# Shaping a minibinder to an Hpt domain

The binder covers a mostly helical surface on an Hpt domain-containing protein from Coprococcus, where aromatic and aliphatic side chains lie beside threonines and charged residues. The structures and binding effects described here all come from computation, with no experimental measurement behind them.

Target: MGKKLVRDVLDLDVMGKQDSDISCKEVHIDHEKSLTYCGGSEDFLKEIISMYAADDKRAEIQKAYDEKDWDGYRILIHTVKSTSRTIGAMELGDEAQKLENAVKELDVDMICKMHESVMASYSAVLDWCRATTAQ

Starting binder, 79 residues: SLKEEVEMLEEIIENYLEGDPNSMLIRMFAYEALRKGLKELRRGMKEYAEDNDDEDLTEEKINELEEEIREVLEEIKKQ

Folding the sequences together gives this model.
């Protein structure tokens, strides 16, 4: 907990990290970029971050993946890409973009290779949003 | 710049149109960002110097973008 807290203080420009027995995904937030998307409004950005956590699509994404519903999967991954970029989670946005491209090409081998990593990154960003809004 | 604002608005529209229709986040963000962006676009047009030679950024294109924004805003309001 304490080591996590120290790294969280540096998250905006440097990685927070992890101390569970399993390594944790880093969350880097580009605050300037997210603020630009929000028209310079910190209040609107706070609202978007809160809604990002509330609009958790992990169950729907996993269901579409398990059912091989690639049309539904693409729409959900596209949504993760765009909402992640909106809050400044640019690394997840880039990963989701690569995954969406694989889906558009129906490259199932690549989808299967990327799915778990993208879901882990998505989980980390969701956790960040919840921690940021929980106070 | 006006060009960067136009590109951002087009991105927001695309993200809305191709995103999950059941996402409250996508709808809410598109509505608020496009509504504010429409105001900024109109102000940018008034303040824009006629010296801009960008062939892709014409008054006709901007008018078409404004109409598309209004259509999206009306669609979201009905939801």
């Amino acid at each position: 907990m304490g080591k996590k807290l120290v790294r969280d203080v540096l998250d905006l420009d440097v990685m927070g990290k992890q101390d569970s027995d399993i390594s944790c995904k880093e969350v880097h937030i580009d605050h300037e970029k997210s603020l630009t998307y929000c028209g310079g409004s910190e209040d609107f950005l706070k609202e978007i971050i809160s809604m990002y956590a509330a609009d958790d699509k992990r169950a729907e994404i996993q269901k579409a993946y398990d059912e091989k519903d690639w049309d539904g999967y693409r729409i959900l991954i596209h949504t993760v890409k765009s909402t992640s970029r909106t809050i400044g989670a640019m690394e997840l946005g880039d990963e989701a973009q690569k995954l969406e491209n694989a889906v558009k090409e129906l490259d199932v081998d690549m989808i299967c290779k990327m799915h778990e990593s993208v879901m882990a990154s998505y989980s980390a960003v969701l956790d960040w949003c919840r921690a940021t809004t929980a106070q | 710049s006006l060009k960067e604002e136009v590109e951002m608005l087009e991105e927001i529209i695309e993200n809305y149109l191709e995103g999950d229709p059941n996402s409250m986040l996508i709808r809410m963000f598109a509505y608020e960002a496009l509504r504010k962006g429409l105001k900024e676009l109109r102000r940018g047009m008034k303040e824009y110097a006629e010296d801009n030679d960008d062939e892709d950024l014409t008054e006709e294109k901007i008018n078409e973008l404004e109409e598309e924004i209004r259509e999206v805003l009306e669609e979201i309001k009905k939801q």

Helix 2 of the binder lays L25, I26, M28 and F29 across a patch that includes target Y37, F44, I48, M51 and T83. Helix 1 reaches target Y37, H78 and S82, and the connecting loop meets target D55, K57 and T79. Each design modifies the running best, initially this starting binder.

## 1. E14→Q + K36→T

Were the binder to take on E14→Q + K36→T, the predicted result would be a loss of binding. Binder E14 only grazes target H78, and binder K36 has no stable partner. The variant cannot be placed on the target with confidence, so contacts do not explain the loss, and neither change is kept.

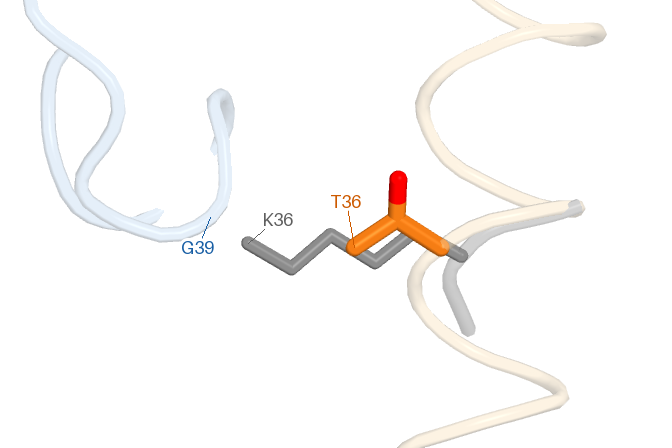
K36→T is shown near target G39, with the old side chain gray, the new one orange and target residues blue. In every panel, a dashed line is a polar contact in that particular model; some don't hold up in repeat predictions, and the text doesn't count them.

## 2. M28→Y

Once the M28→Y variant is considered, binding is expected to increase relative to the running best. In helix 2, methionine lies against target F44, E47, I48 and M51. Tyrosine keeps the nonpolar contacts and hydrogen-bonds to E47, so a ring with a polar tip appears to suit this charged edge of the patch. The variant becomes the running best.

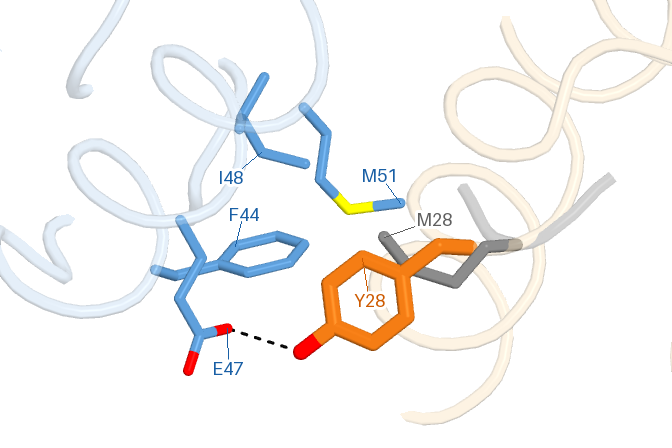
M28→Y is shown with target F44, E47, I48 and M51.

## 3. N15→D

For N15→D, predicted binding is steady. Asparagine in helix 1 rests on target S82, and aspartate adds a hydrogen bond to it. The cost of shedding water from a charged group may offset that bond. N15 stays.

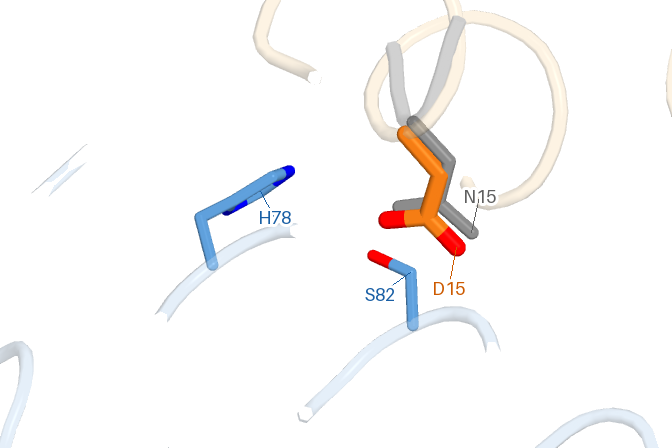
N15→D is shown with target H78 and S82.

## 4. K36→R + E40→K

With K36→R + E40→K, the model predicts an improvement in binding. Late in helix 2, lysine 36 only brushes target F44, whereas arginine packs against it, as a flat guanidinium group often does with an aromatic ring. Binder position 40 has no stable contact before or after, though its charge reversal could still matter. Their effects cannot be separated, and both changes enter the running best.

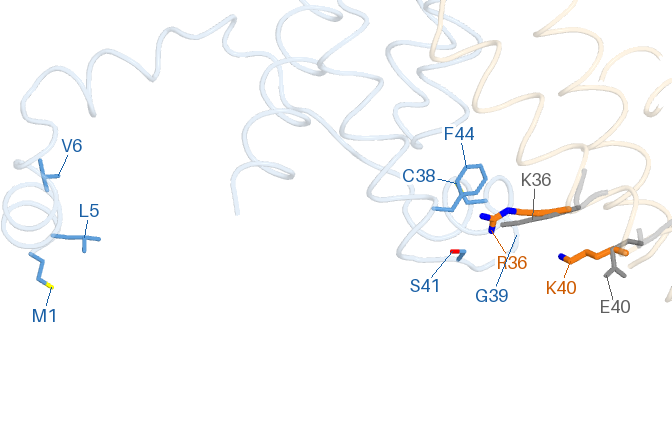
K36→R + E40→K is shown with nearby target residues, including C38, G39, S41 and F44.

## 5. A33→Y

Once A33→Y is introduced, binding is expected to fall far below the running best. This helix 2 alanine sits just within reach of target Y37 and F44. Tyrosine packs on Y37, but binder M8 loses target T36, suggesting that the bulky ring disturbs the fit nearby. A33 stays.

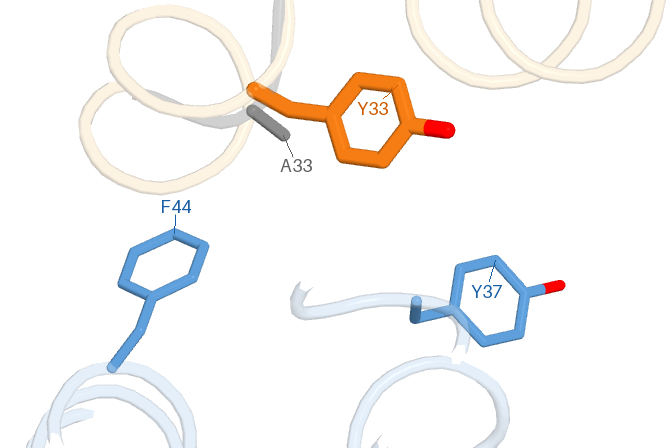
A33→Y is shown with target Y37 and F44.

## 6. Y28→K

For Y28→K, predicted binding is lower. Lysine forms a salt bridge with target E47 and still touches M51, but gives up F44 and I48. The charge pair apparently cannot replace the ring's nonpolar packing, and Y28 is retained.

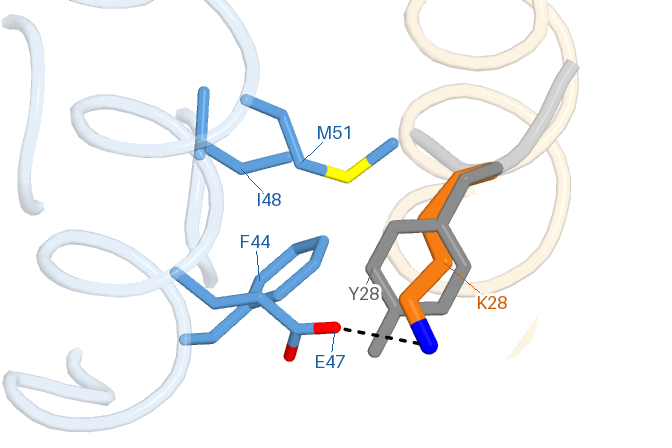
Y28→K is shown with target F44, E47, I48 and M51.

## 7. D20→E + L25→P

Were the binder to take on D20→E + L25→P, a large loss of binding would be expected. Binder D20 in the loop forms a salt bridge with target K57 and a backbone hydrogen bond to T79, while binder L25 nestles among target I48, M51, Y52, D55 and T83. The variant has no reliable modelled placement. Proline may distort helix 2 and the longer glutamate may misalign the loop, but neither is tested alone. Both are dropped.

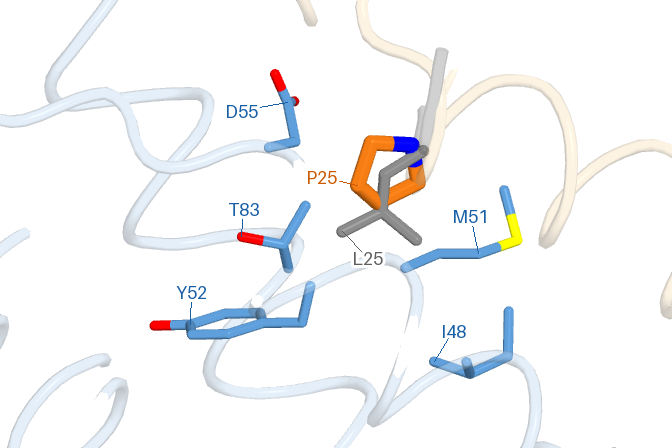
L25→P is shown with target I48, M51, Y52, D55 and T83.

## 8. G19→Y + L25→H

Once G19→Y + L25→H is considered, binding is expected to decrease sharply. Glycine in the binder's loop skims target I75, H78 and T79, and tyrosine skims only H78. Histidine 25 hydrogen-bonds to target T86 but loses M51 and D55. Helix 1 gains polar contacts, while binder D20 loses its bonds to target K57 and T79. A crowded loop, a polar ring in a largely nonpolar site, or both could be responsible. Neither change is kept.

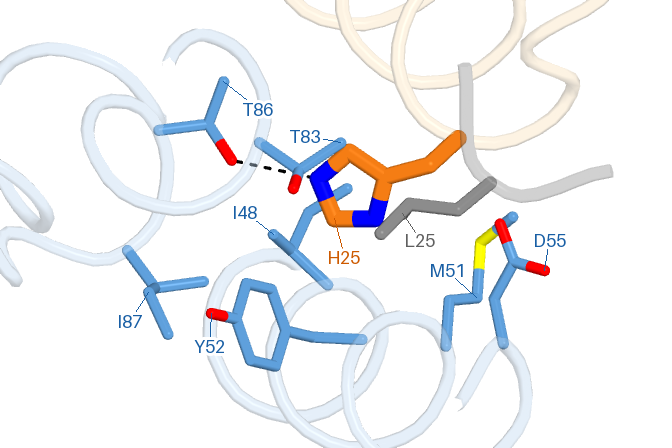
L25→H is shown with target residues including I48, M51, Y52, T83 and T86.

## 9. E11→A

For E11→A, computed binding is lower. Glutamate in helix 1 both packs against target Y37 and hydrogen-bonds to it, whereas alanine hardly reaches it. Length and a hydrogen-bond acceptor seem useful here, so E11 stays.

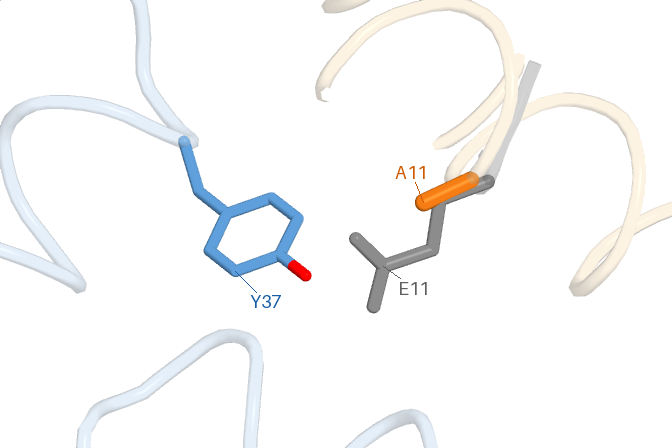
E11→A is shown with target Y37.

## 10. Y28→P

Were the binder to take on Y28→P, predicted binding would drop steeply. Of tyrosine's partners, proline keeps only target M51. Binder M24 gains target A54 and D55, but binder L25 loses target I48. Proline lacks a backbone NH, so it probably disturbs helix 2 as well as removing the ring. Y28 remains.

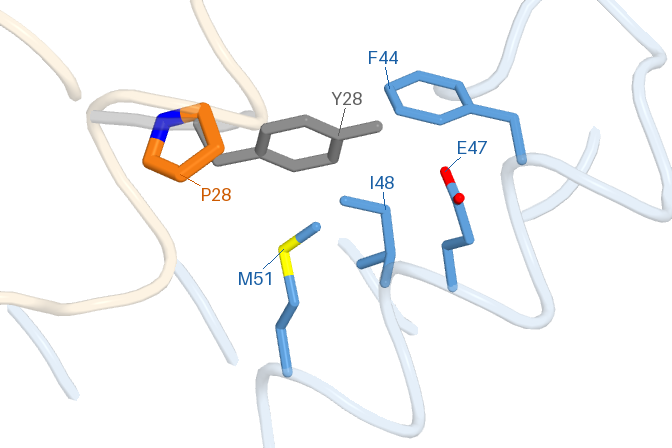
Y28→P is shown with target F44, E47, I48 and M51.

## 11. F29→Y

Once F29→Y is considered, binding is expected to rise above the running best. Phenylalanine in helix 2 packs against target Y37, F44, I48 and T86. Tyrosine preserves all of this and hydrogen-bonds to the backbone of Y37, which likely explains the gain. The variant becomes the running best.

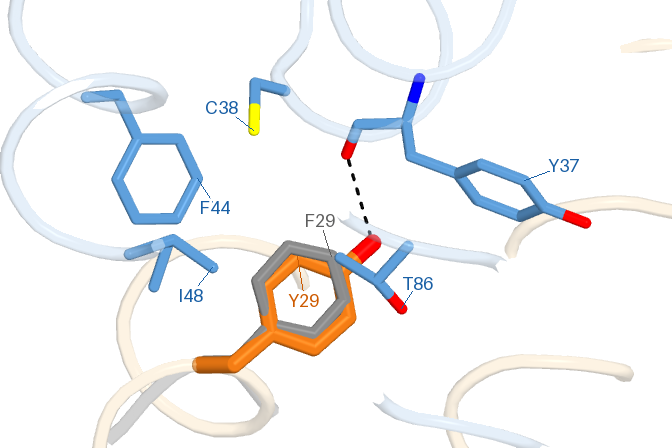
F29→Y is shown with target Y37, C38, F44, I48 and T86.

## 12. I26→S + A33→N

For I26→S + A33→N, predicted binding is much lower. Isoleucine in helix 2 covers target T79 and T83, which serine scarcely reaches. Alanine 33 packs on target F44 in the running best, while asparagine only brushes F44 and Y37. Binder N15 gains a backbone hydrogen bond with target H78, but binder M8 loses target T36 and binder E11 loses target Y37. Either polar replacement could loosen the packing, and both are dropped.

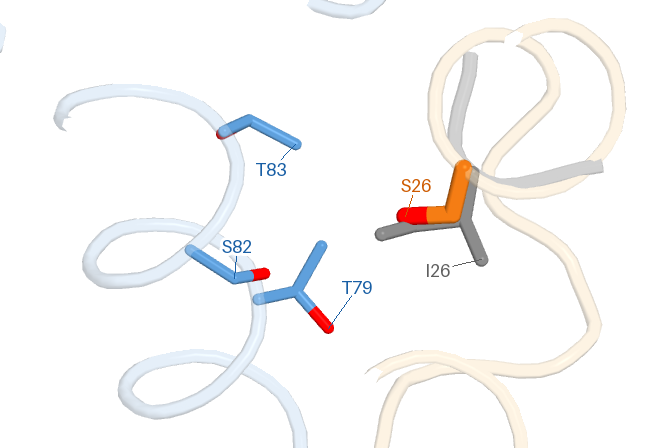
I26→S is shown with target T79, S82 and T83.

## 13. G19→Q + E32→T

With G19→Q + E32→T, the predicted result is a large loss of binding. Glutamine adds hydrogen bonds to target H78 and S82, and threonine in helix 2 touches target F44 as glutamate did. However, binder D20 no longer packs on target T79, nor binder L25 on target D55. The loop may have shifted, though this pair cannot show which change is responsible. Neither is kept.

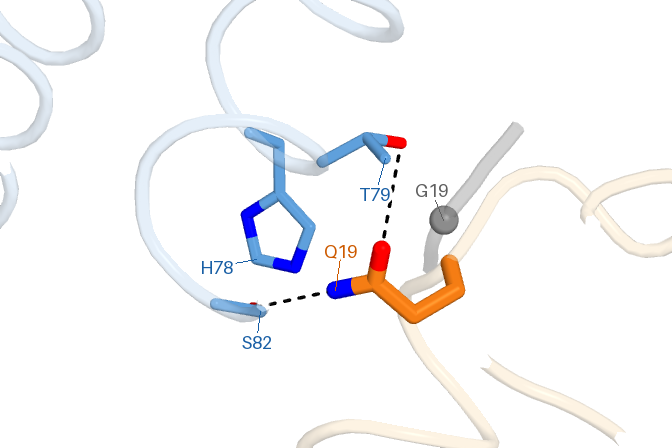
G19→Q is shown with target H78, T79 and S82.

## 14. I26→D + Y29→M

Once I26→D + Y29→M is considered, binding is expected to decrease greatly. Aspartate trades isoleucine's packing for a hydrogen bond to target T79. Methionine touches target I48 and T83 but lacks tyrosine's contacts with Y37, F44 and T86. Helix 1 finds new partners while binder D20 loses its bonds to target K57 and T79, suggesting that the binder shifts when this packing is removed. Both changes are dropped.

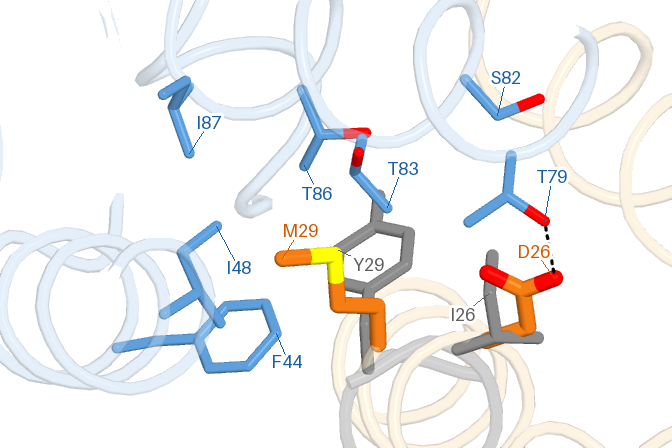
I26→D + Y29→M is shown with target residues including F44, I48, T79, T83 and T86.

## 15. M8→I

For M8→I, predicted binding is about level. Methionine in helix 1 touches target T36 and Y37, and isoleucine keeps only Y37. The T36 contact therefore seems to matter little by itself. M8 stays.

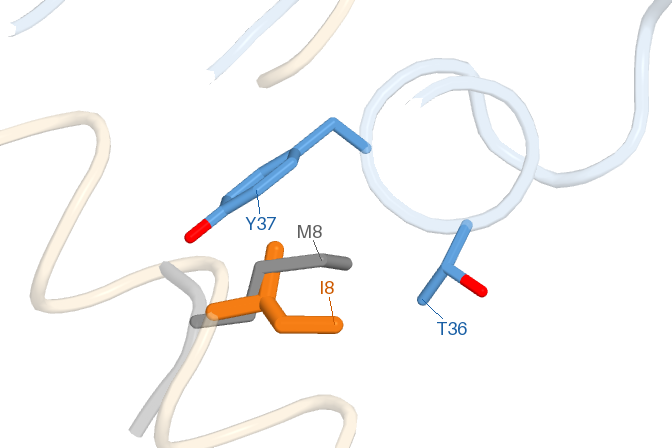
M8→I is shown with target T36 and Y37.

## 16. I62→L

Were the binder to take on I62→L, essentially no change in binding would be expected. The position lies in helix 3, where neither of these similar side chains has a stable target contact. I62 stays.

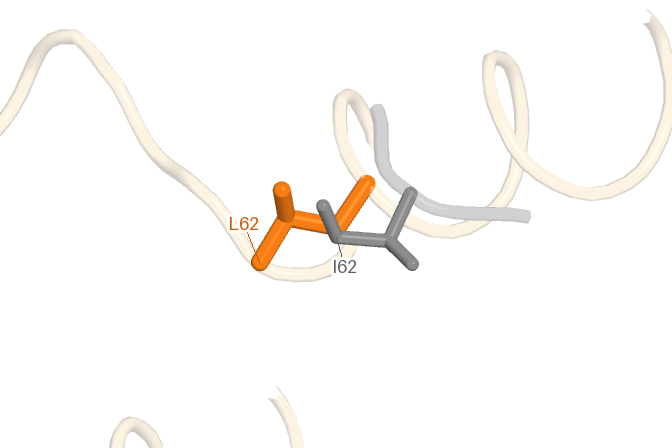
I62→L is shown, with no target residue close enough to be drawn.

## 17. A33→V

Once A33→V is considered, binding is expected to decrease. Valine packs on target F44 as alanine does, but binder R36 loses F44 and binder M8 loses target T36. Together with the tyrosine and asparagine variants, this suggests there is little room beyond a methyl group. A33 is retained.

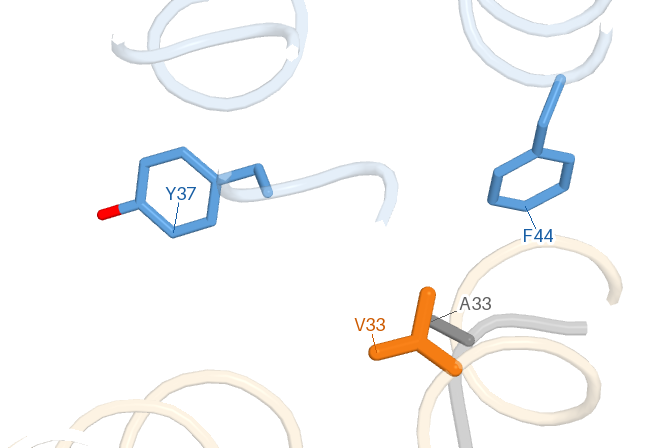
A33→V is shown with target Y37 and F44.

## 18. G19→Q

For G19→Q alone, predicted binding is much lower. Here glutamine only grazes target H78, while binder D20 loses its hold on target T79 and binder S23 loses its hydrogen bond to target D55. This change is enough to cause a loss as severe in kind as that of design 13. Glycine probably permits a loop shape or close approach that glutamine and tyrosine hinder, and G19 stays.

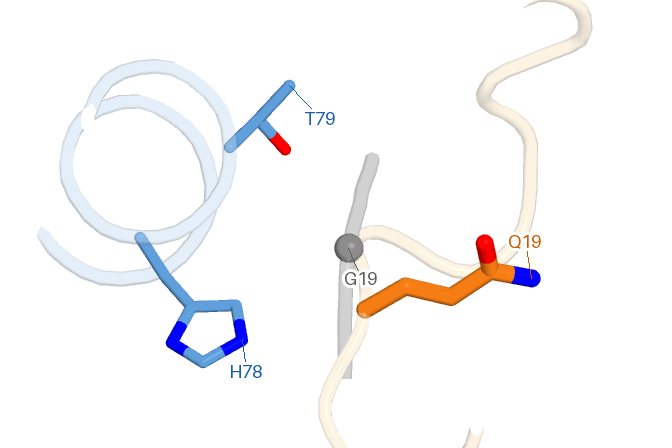
G19→Q is shown with target H78 and T79.

## 19. E18→A

With E18→A, the model predicts about the same binding. Both side chains rest on target H78 from the end of helix 1, so the carboxylate appears to add little. E18 stays.

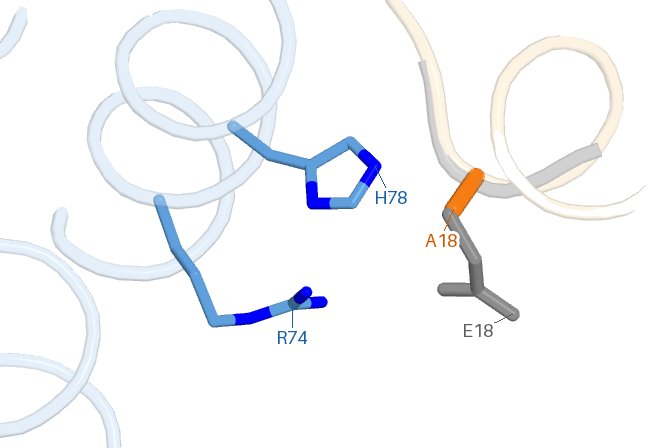
E18→A is shown with target R74 and H78.

## What the target wants from a binder

The overall best is design 11, carrying M28→Y + F29→Y + K36→R + E40→K. Its interface is modelled with confidence, and its predicted binding is far better than that of the starting binder.

Final binder: SLKEEVEMLEEIIENYLEGDPNSMLIRYYAYEALRRGLKKLRRGMKEYAEDNDDEDLTEEKINELEEEIREVLEEIKKQ

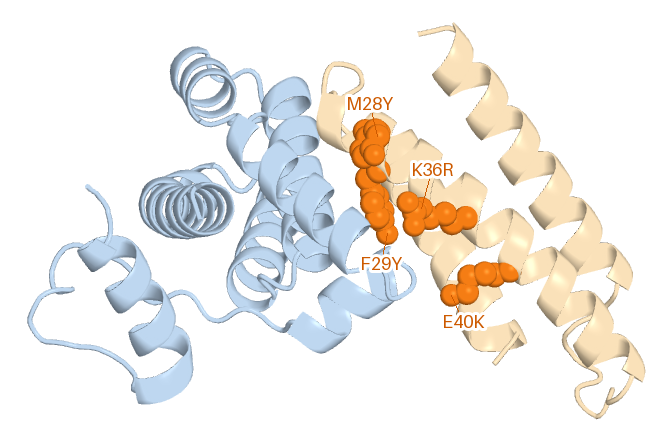
The final complex is shown with the target pale blue, the binder pale orange and the side chains that differ from the start as orange spheres.

The predictions favor an interface carried by binder helix 2. Tyrosines at 28 and 29 cover target F44 and I48 while hydrogen-bonding to target E47 and the Y37 backbone, respectively. Aliphatic side chains appear to suit binder 25 and 26, although these were changed only in pairs. Binder 33 is best left as alanine, and arginine at 36 beside target F44 is favored together with lysine at 40.

Around this core, the predictions favor binder E11 against target Y37 and glycine at 19, in a loop that holds binder D20 against target K57 and T79. Binder positions 8, 15, 18 and 62 tolerate the replacements tried. The things to avoid are proline in helix 2, added bulk at 19 or 33, and polar contacts gained at the expense of nonpolar packing.